Student: The target is the regulator of nucleoside diphosphate kinase from an Ignavibacteriota bacterium.

Its sequence is: MKKSIYITDFDMRRFKWLANNAAKFDELYKKNIYRLEKELEKALIVEPKEIPPSVITMYTTYKIKDLATDKENTYTLVFPFDADTGQNKISILTQIGVSSIGLSSGDVIEFEDASGKRKIEIVEIIYQPEREGLFYS

The starting minibinder, 66 residues long, is: SEEELEDLIDELMERFRKNPDDREQARLLQRLIDKVLVVEAEGANEELGEEIEEVEAEAEEFLASQ

Co-folded model of the target and the binder:
Amino acid sequence: MKKSIYITDFDMRRFKWLANNAAKFDELYKKNIYRLEKELEKALIVEPKEIPPSVITMYTTYKIKDLATDKENTYTLVFPFDADTGQNKISILTQIGVSSIGLSSGDVIEFEDASGKRKIEIVEIIYQPEREGLFYS
Amino acid sequence: SEEELEDLIDELMERFRKNPDDREQARLLQRLIDKVLVVEAEGANEELGEEIEEVEAEAEEFLASQ
């Protein structure tokens, strides 16, 4: 069975806002909004209370591993205005961000950058707002 | 009102472009966007109206302090 990705209905509203307001962002962000829309085509939409605790939602803190280098990084997935590399807050509108939303621990992301194809494993979900009862609707 | 929320969002977006490292501004911007989304989807109710008034007041105080 093809693996489903889960997205909360509130996060879907946030993503639709980004798409509807794309003109307010620069060209790079517009391209990543398109990529986000493509990832969301595979989504199962659930209410925040129903999201599995292992799923990356907005403002989830999670650990990844680059399978080519074994380097690990910990990120919190945020909206563009909250991005802060010094605090490991990555925007949903980055390649890693767009590829991470809706995935679970154990999943592997594949994407291509200037260096060629990369594979990134989702190692662990450290903090998920919905797991703690923090819903936004 | 929804128009007031959108006006505040537009103002905070412009300020964000000038100073993207301001965390209070970014937090307020995200909260305002979330409130617009809830109003558009569900319409207003008493609890949501109180939440909106709180965020609007906080955003107006922030902007006045600039």
């Amino acid at each position: 069975m093809k693996k489903s990705i889960y997205i909360t209905d509130f996060d879907m509203r946030r993503f639709k806002w980004l798409a509807n307001n794309a003109a307010k962002f620069d060209e790079l962000y517009k391209k990543n909004i398109y990529r986000l829309e493509k990832e969301l085509e595979k989504a199962l939409i659930v209410e925040p209370k129903e999201i599995p605790p292992s799923v990356i939602t907005m403002y989830t803190t999670y650990k990844i591993k680059d399978l080519a280098t074994d380097k690990e990084n910990t990120y919190t997935l945020v909206f563009p205005f909250d991005a802060d590399t010094g605090q490991n807050k990555i925007s949903i509108l980055t390649q890693i961000g767009v590829s991470s939303i809706g995935l679970s621990s154990g999943d592997v992301i594949e994407f291509e950058d200037a260096s060629g194809k990369r594979k990134i494993e989702i190692v662990e979900i450290i903090y998920q707002p919905e797991r703690e009862g923090l819903f936004y609707s | 009102s929804e128009e007031e929320l959108e006006d505040l969002i537009d103002e905070l977006m412009e300020r964000f472009r000038k100073n993207p490292d301001d965390r209070e501004q970014a937090r307020l911007l995200q909260r305002l966007i979330d409130k617009v989304l809830v109003v558009e989807a569900e319409g207003a109710n008493e609890e949501l109206g109180e939440e909106i008034e709180e965020v609007e007041a906080e955003a107006e105080e922030f902007l006045a302090s600039q």

What is the site like?

Tutor: It is rich in aromatic side chains, including the target's F10, W17, F25, F79 and F81, alongside the positively charged R13, R14 and K24. Nothing here comes from an assay; structures and effects on binding are all predictions.

Student: What happens with D34L, in the binder's second helix?

Tutor: Predicted affinity falls sharply. D34 lies against the target's F10 and forms a salt bridge with its R14. Leucine cannot pair with that charge, which may matter, but the design has no reliable placement on the target, so its new contacts are unknown.

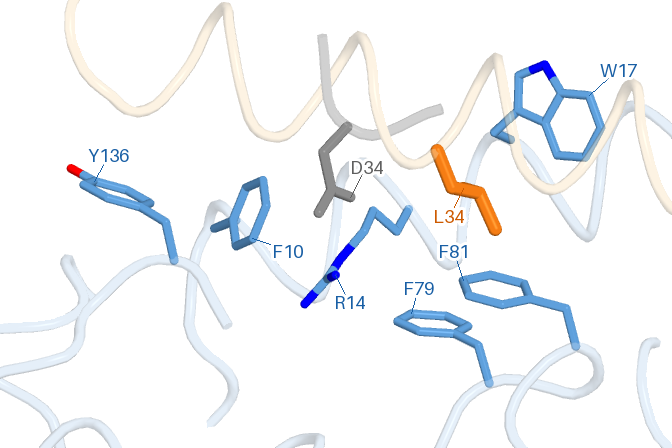
D34L near target F10, R14 and W17, with the old side chain gray, the new one orange and target residues blue. Here and below, any dashes link polar atoms that lie close in one sampled model; the text follows the consensus of the predictions, so the two can differ.

Student: And L29R, in the same helix?

Tutor: It brings a large predicted loss. L29 rests on the target's F81, and with arginine no dependable complex emerges. A long, charged side chain is probably a poor substitute in that nonpolar contact.

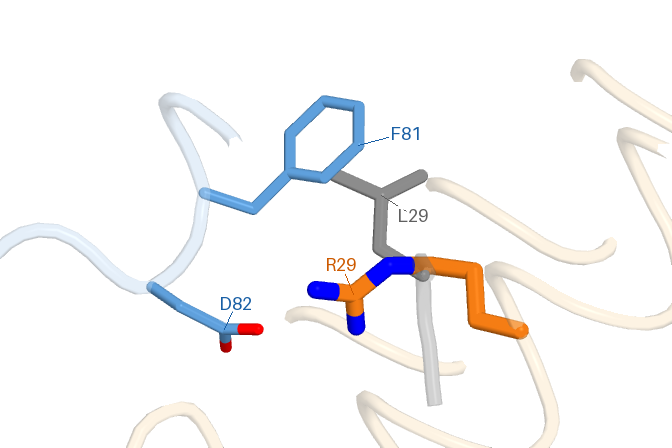
L29R with target F81 and D82.

Student: What about L29W, I33W and D34V together?

Tutor: This design is predicted to bind much more weakly. The original L29 and I33 both meet target F81, I33 also meets W17, and D34 pairs with R14. Two tryptophans could crowd that surface while valine removes the charge, but the binding geometry is uncertain and the effects cannot be separated here.

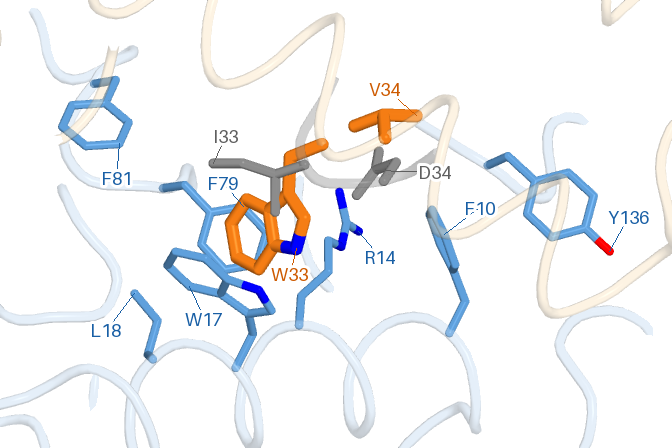
I33W and D34V among target F10, R14, W17, F79 and F81.

Student: How does P20Y, in a binder loop, fare?

Tutor: Predicted binding is greatly reduced. P20 has no lasting contact with the target, and the new design has no trustworthy placement, so contacts do not explain this. Proline restricts the backbone and perhaps helps set the turn between the first two helices.

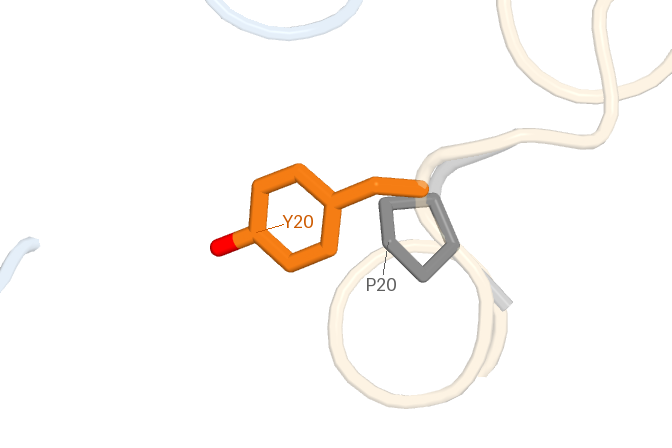
P20Y, with the variant laid onto the parent sequence's pose.

Student: What do D10Y, Q30I and I33L do as a set?

Tutor: They are predicted to destabilize the complex severely. In the parent sequence, D10 on the first helix forms a salt bridge with target K24, Q30 leans on F79, and I33 touches W17 and F81. Tyrosine removes a charge and the other replacements reshape the second helix's surface, but with no clear bound arrangement, none can be singled out.

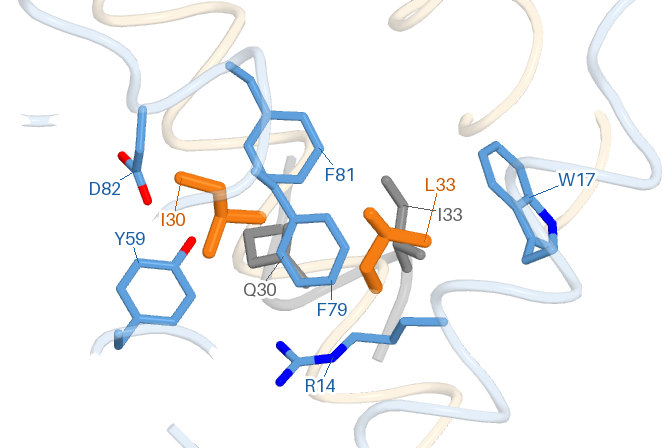
Q30I and I33L beside target W17, F79, F81 and D82.

Student: And L29W by itself?

Tutor: Predicted affinity drops steeply. Leucine's contact with target F81 gives way to an unresolved binding position. Tryptophan is hydrophobic too, so size or shape seems to matter here as well as nonpolar character.

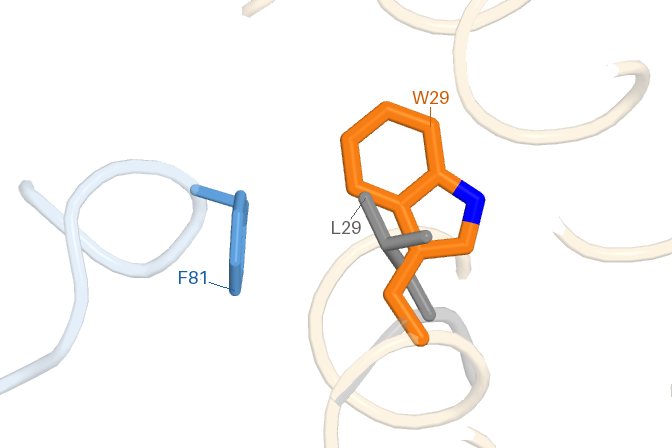
L29W laid onto the parent sequence's pose, with target F81.

Student: What comes of combining F16I, R23H and D34W?

Tutor: A large predicted loss. The binder gives up the F16 ring against target F81, along with the charges that pair R23 with target D84 and D34 with target R14. Any of these could contribute, and the new side chains cannot be located with confidence.

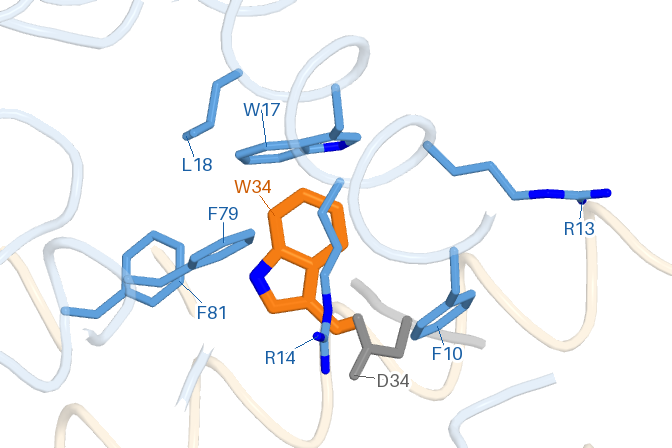
D34W laid onto the parent sequence's pose, near target F10, R14 and W17.

Student: What if D34W is the only replacement?

Tutor: That is enough for much weaker predicted binding, with no settled complex. Leucine and tryptophan now both fare badly beside target F10 and R14, which suggests that a small, polar or acidic side chain suits this position despite the nearby rings.

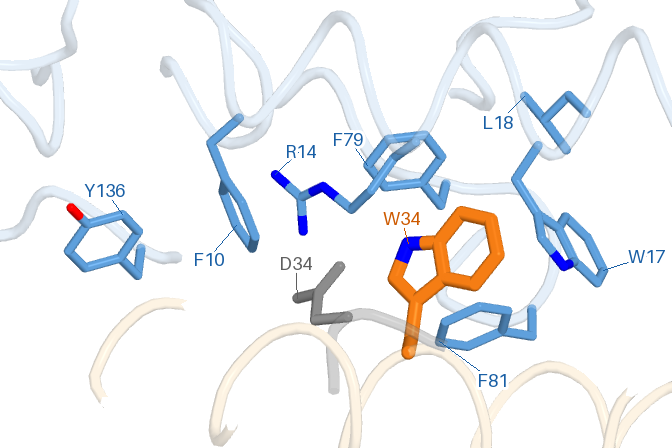
D34W with target F10, R14, W17 and F79.

Student: How about L29Y?

Tutor: Predicted binding is strongly reduced. Tyrosine might seem a natural partner for target F81, but no reliable arrangement shows the rings meeting. Arginine, tryptophan and tyrosine are all larger than leucine, so limited room is a plausible common cause. The starting design remains the parent sequence.

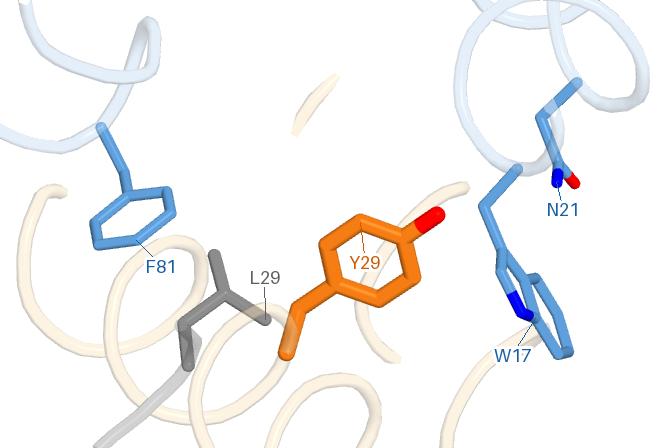
L29Y near target W17, N21 and F81.

Student: What does E14D do, in the first helix?

Tutor: Predicted affinity rises greatly, and this becomes the parent sequence. Neither glutamate nor the shorter aspartate holds a steady target contact here, so direct contacts do not explain the gain. Elsewhere, binder E40 gains a backbone hydrogen bond with target R13, and A41 reaches target F10. Binder R23 stops resting on D84, and D34 loses its salt bridge with R14, so that bridge alone is unlikely to account for the earlier losses at position 34.

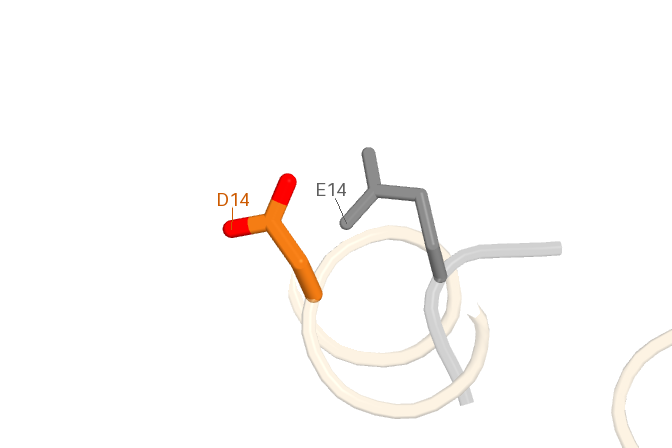
The E14D replacement in the binder.

Student: With D14 in place, what about F16Q, R23Q and L37I?

Tutor: The design is predicted to bind far more weakly. Q16 only grazes target F81, where phenylalanine sits against it. R23's hydrogen bonds to the target backbone at F81 and A83 give way to a faint contact between Q23 and D84. I37 keeps leucine's partners, target F10, R13, R14 and W17. The D34 salt bridge returns, but the new E40 and A41 contacts disappear, as does Q30's with target D82. Weaker contact around F81 is a plausible cause, though no replacement is isolated.

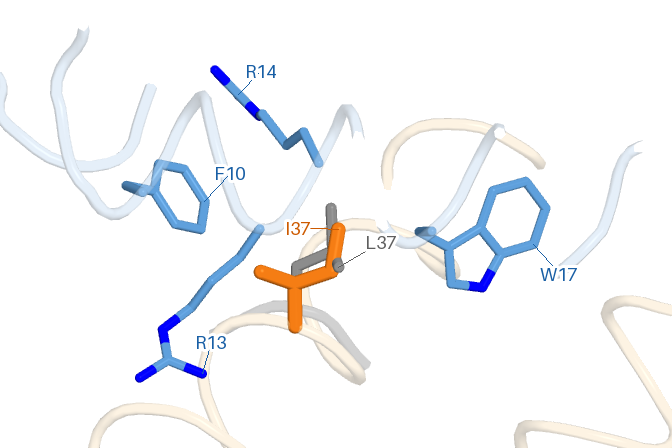
L37I against target F10, R13, R14 and W17.

Student: And F16L with L29G and A41N?

Tutor: Together they are predicted to destabilize the complex greatly, leaving its geometry undetermined. Two binder side chains that meet target F81 shrink, and glycine also tends to loosen a helix. Asparagine adds bulk and polarity where alanine fits against target F10 and R13. Each could share in the loss.

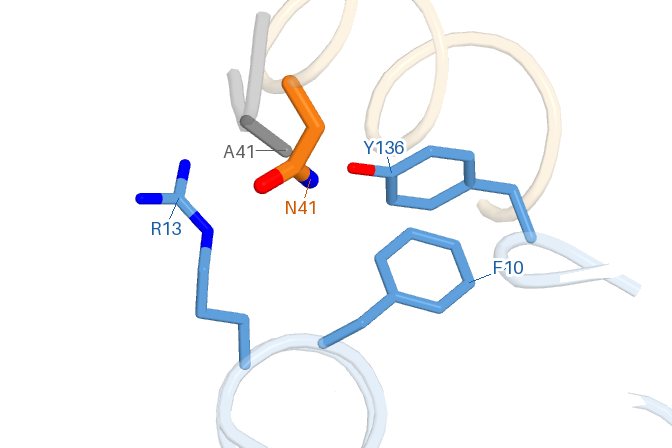
A41N with target F10, R13 and Y136.

Student: What is the effect of E40Y, in the second helix?

Tutor: Predicted affinity falls a long way. E40 has a backbone hydrogen bond with target R13, whereas the tyrosine design cannot be placed reliably. An acidic side chain probably suits the neighborhood of that arginine better than a bulky neutral ring.

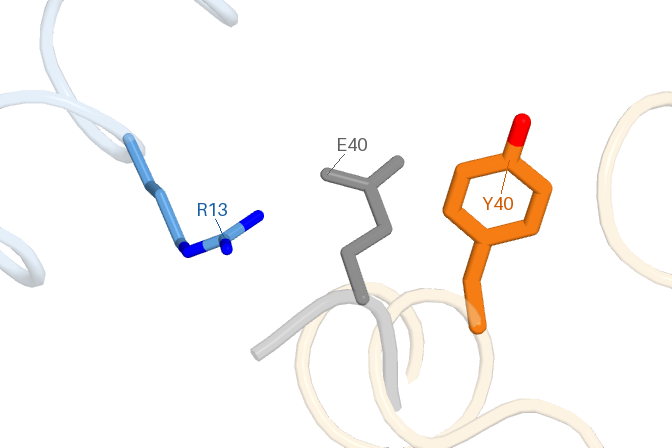
E40Y laid onto the parent sequence's pose, with target R13.

Student: How does A26N, earlier in that helix, compare?

Tutor: It gives a predicted gain and joins E14D in the parent sequence. Alanine only brushes target F81, while asparagine settles against it, and binder F16 now also touches target F25. The somewhat longer side chain appears to fill space that alanine leaves open.

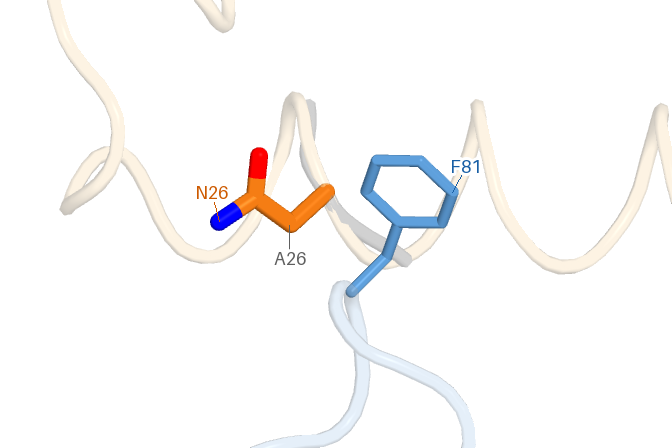
A26N beside target F81.

Student: What about I33L alone?

Tutor: Predicted binding is essentially unchanged, so the parent sequence keeps I33. Isoleucine touches target W17, F79 and F81, and leucine retains W17 and F79. A nonpolar side chain of the same size seems able to do much the same job.

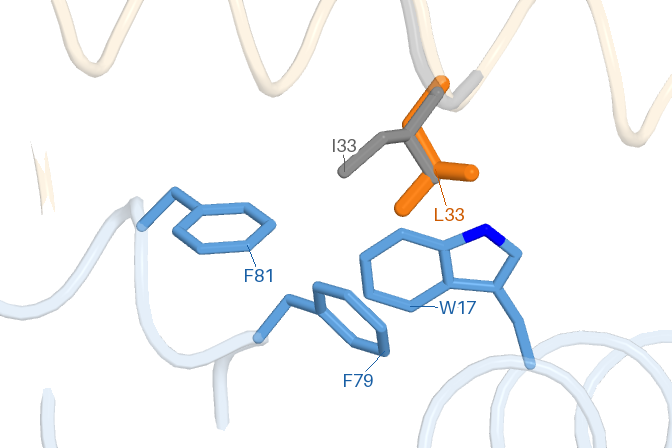
I33L with target W17, F79 and F81.

Student: And the combination of F16Y, L32M and A44L?

Tutor: This design is predicted to bind more tightly, and all three replacements carry forward. Y16 preserves the aromatic contact with target F25 and F81. Position 32 in the second helix and position 44 in a loop have no persistent target contact before or after. Binder D14 takes over from D10 in the salt bridge with target K24, and Q30 loses contact with F81. The gain cannot be assigned to any one replacement.

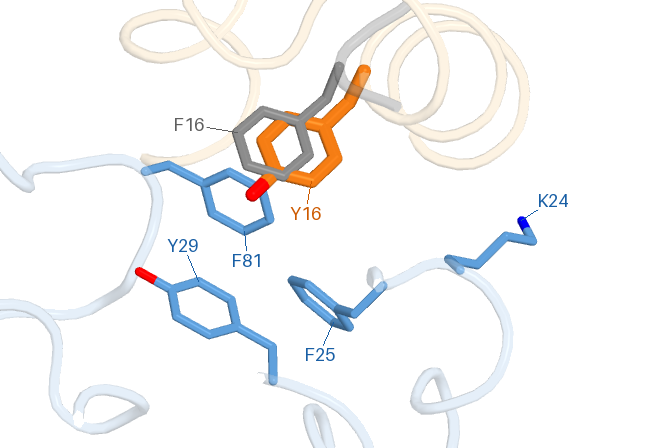
F16Y among target K24, F25, Y29 and F81.

Student: Which design is best overall?

Tutor: The one carrying E14D, F16Y, A26N, L32M and A44L. Its predicted binding is greatly improved over the start, and its interface is modelled with confidence.

Its sequence is: SEEELEDLIDELMDRYRKNPDDREQNRLLQRMIDKVLVVEAEGLNEELGEEIEEVEAEAEEFLASQ

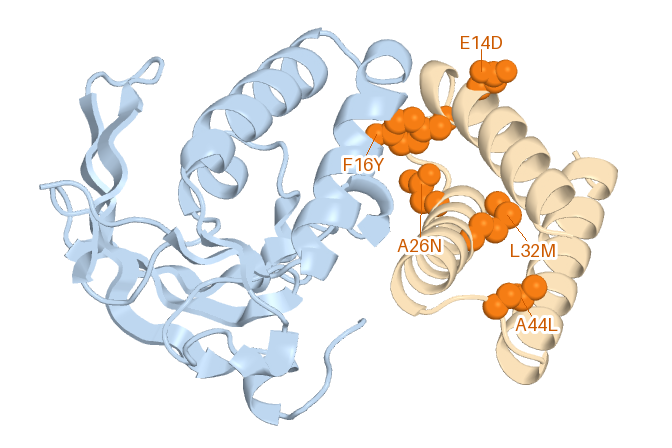
The whole final complex, with the target pale blue, the binder pale orange and side chains that differ from the start as orange spheres.

Student: So what does this target want from a binder?

Tutor: The predictions favor a close fit around target F81, supplied by binder M13, an aromatic ring at 16, asparagine over alanine at 26, leucine at 29 and isoleucine at 33, where leucine is also tolerated. Binder Q30 covers target F79 and D82, while the nonpolar L37, V38 and A41 cover target F10. Acidic binder residues complete the interface: D14 pairs with target K24, E40 pairs with R13, and E42 forms a hydrogen bond with Y136.

They also favor keeping the binder's P20 and D34, although neither has a steady contact in the final complex. They disfavor larger side chains at 29, hydrophobic ones at 34 and tyrosine at 20 or 40. Although the site is aromatic, adding new rings at the positions tried lowers predicted affinity, and the predicted gains come with modest changes in side-chain size.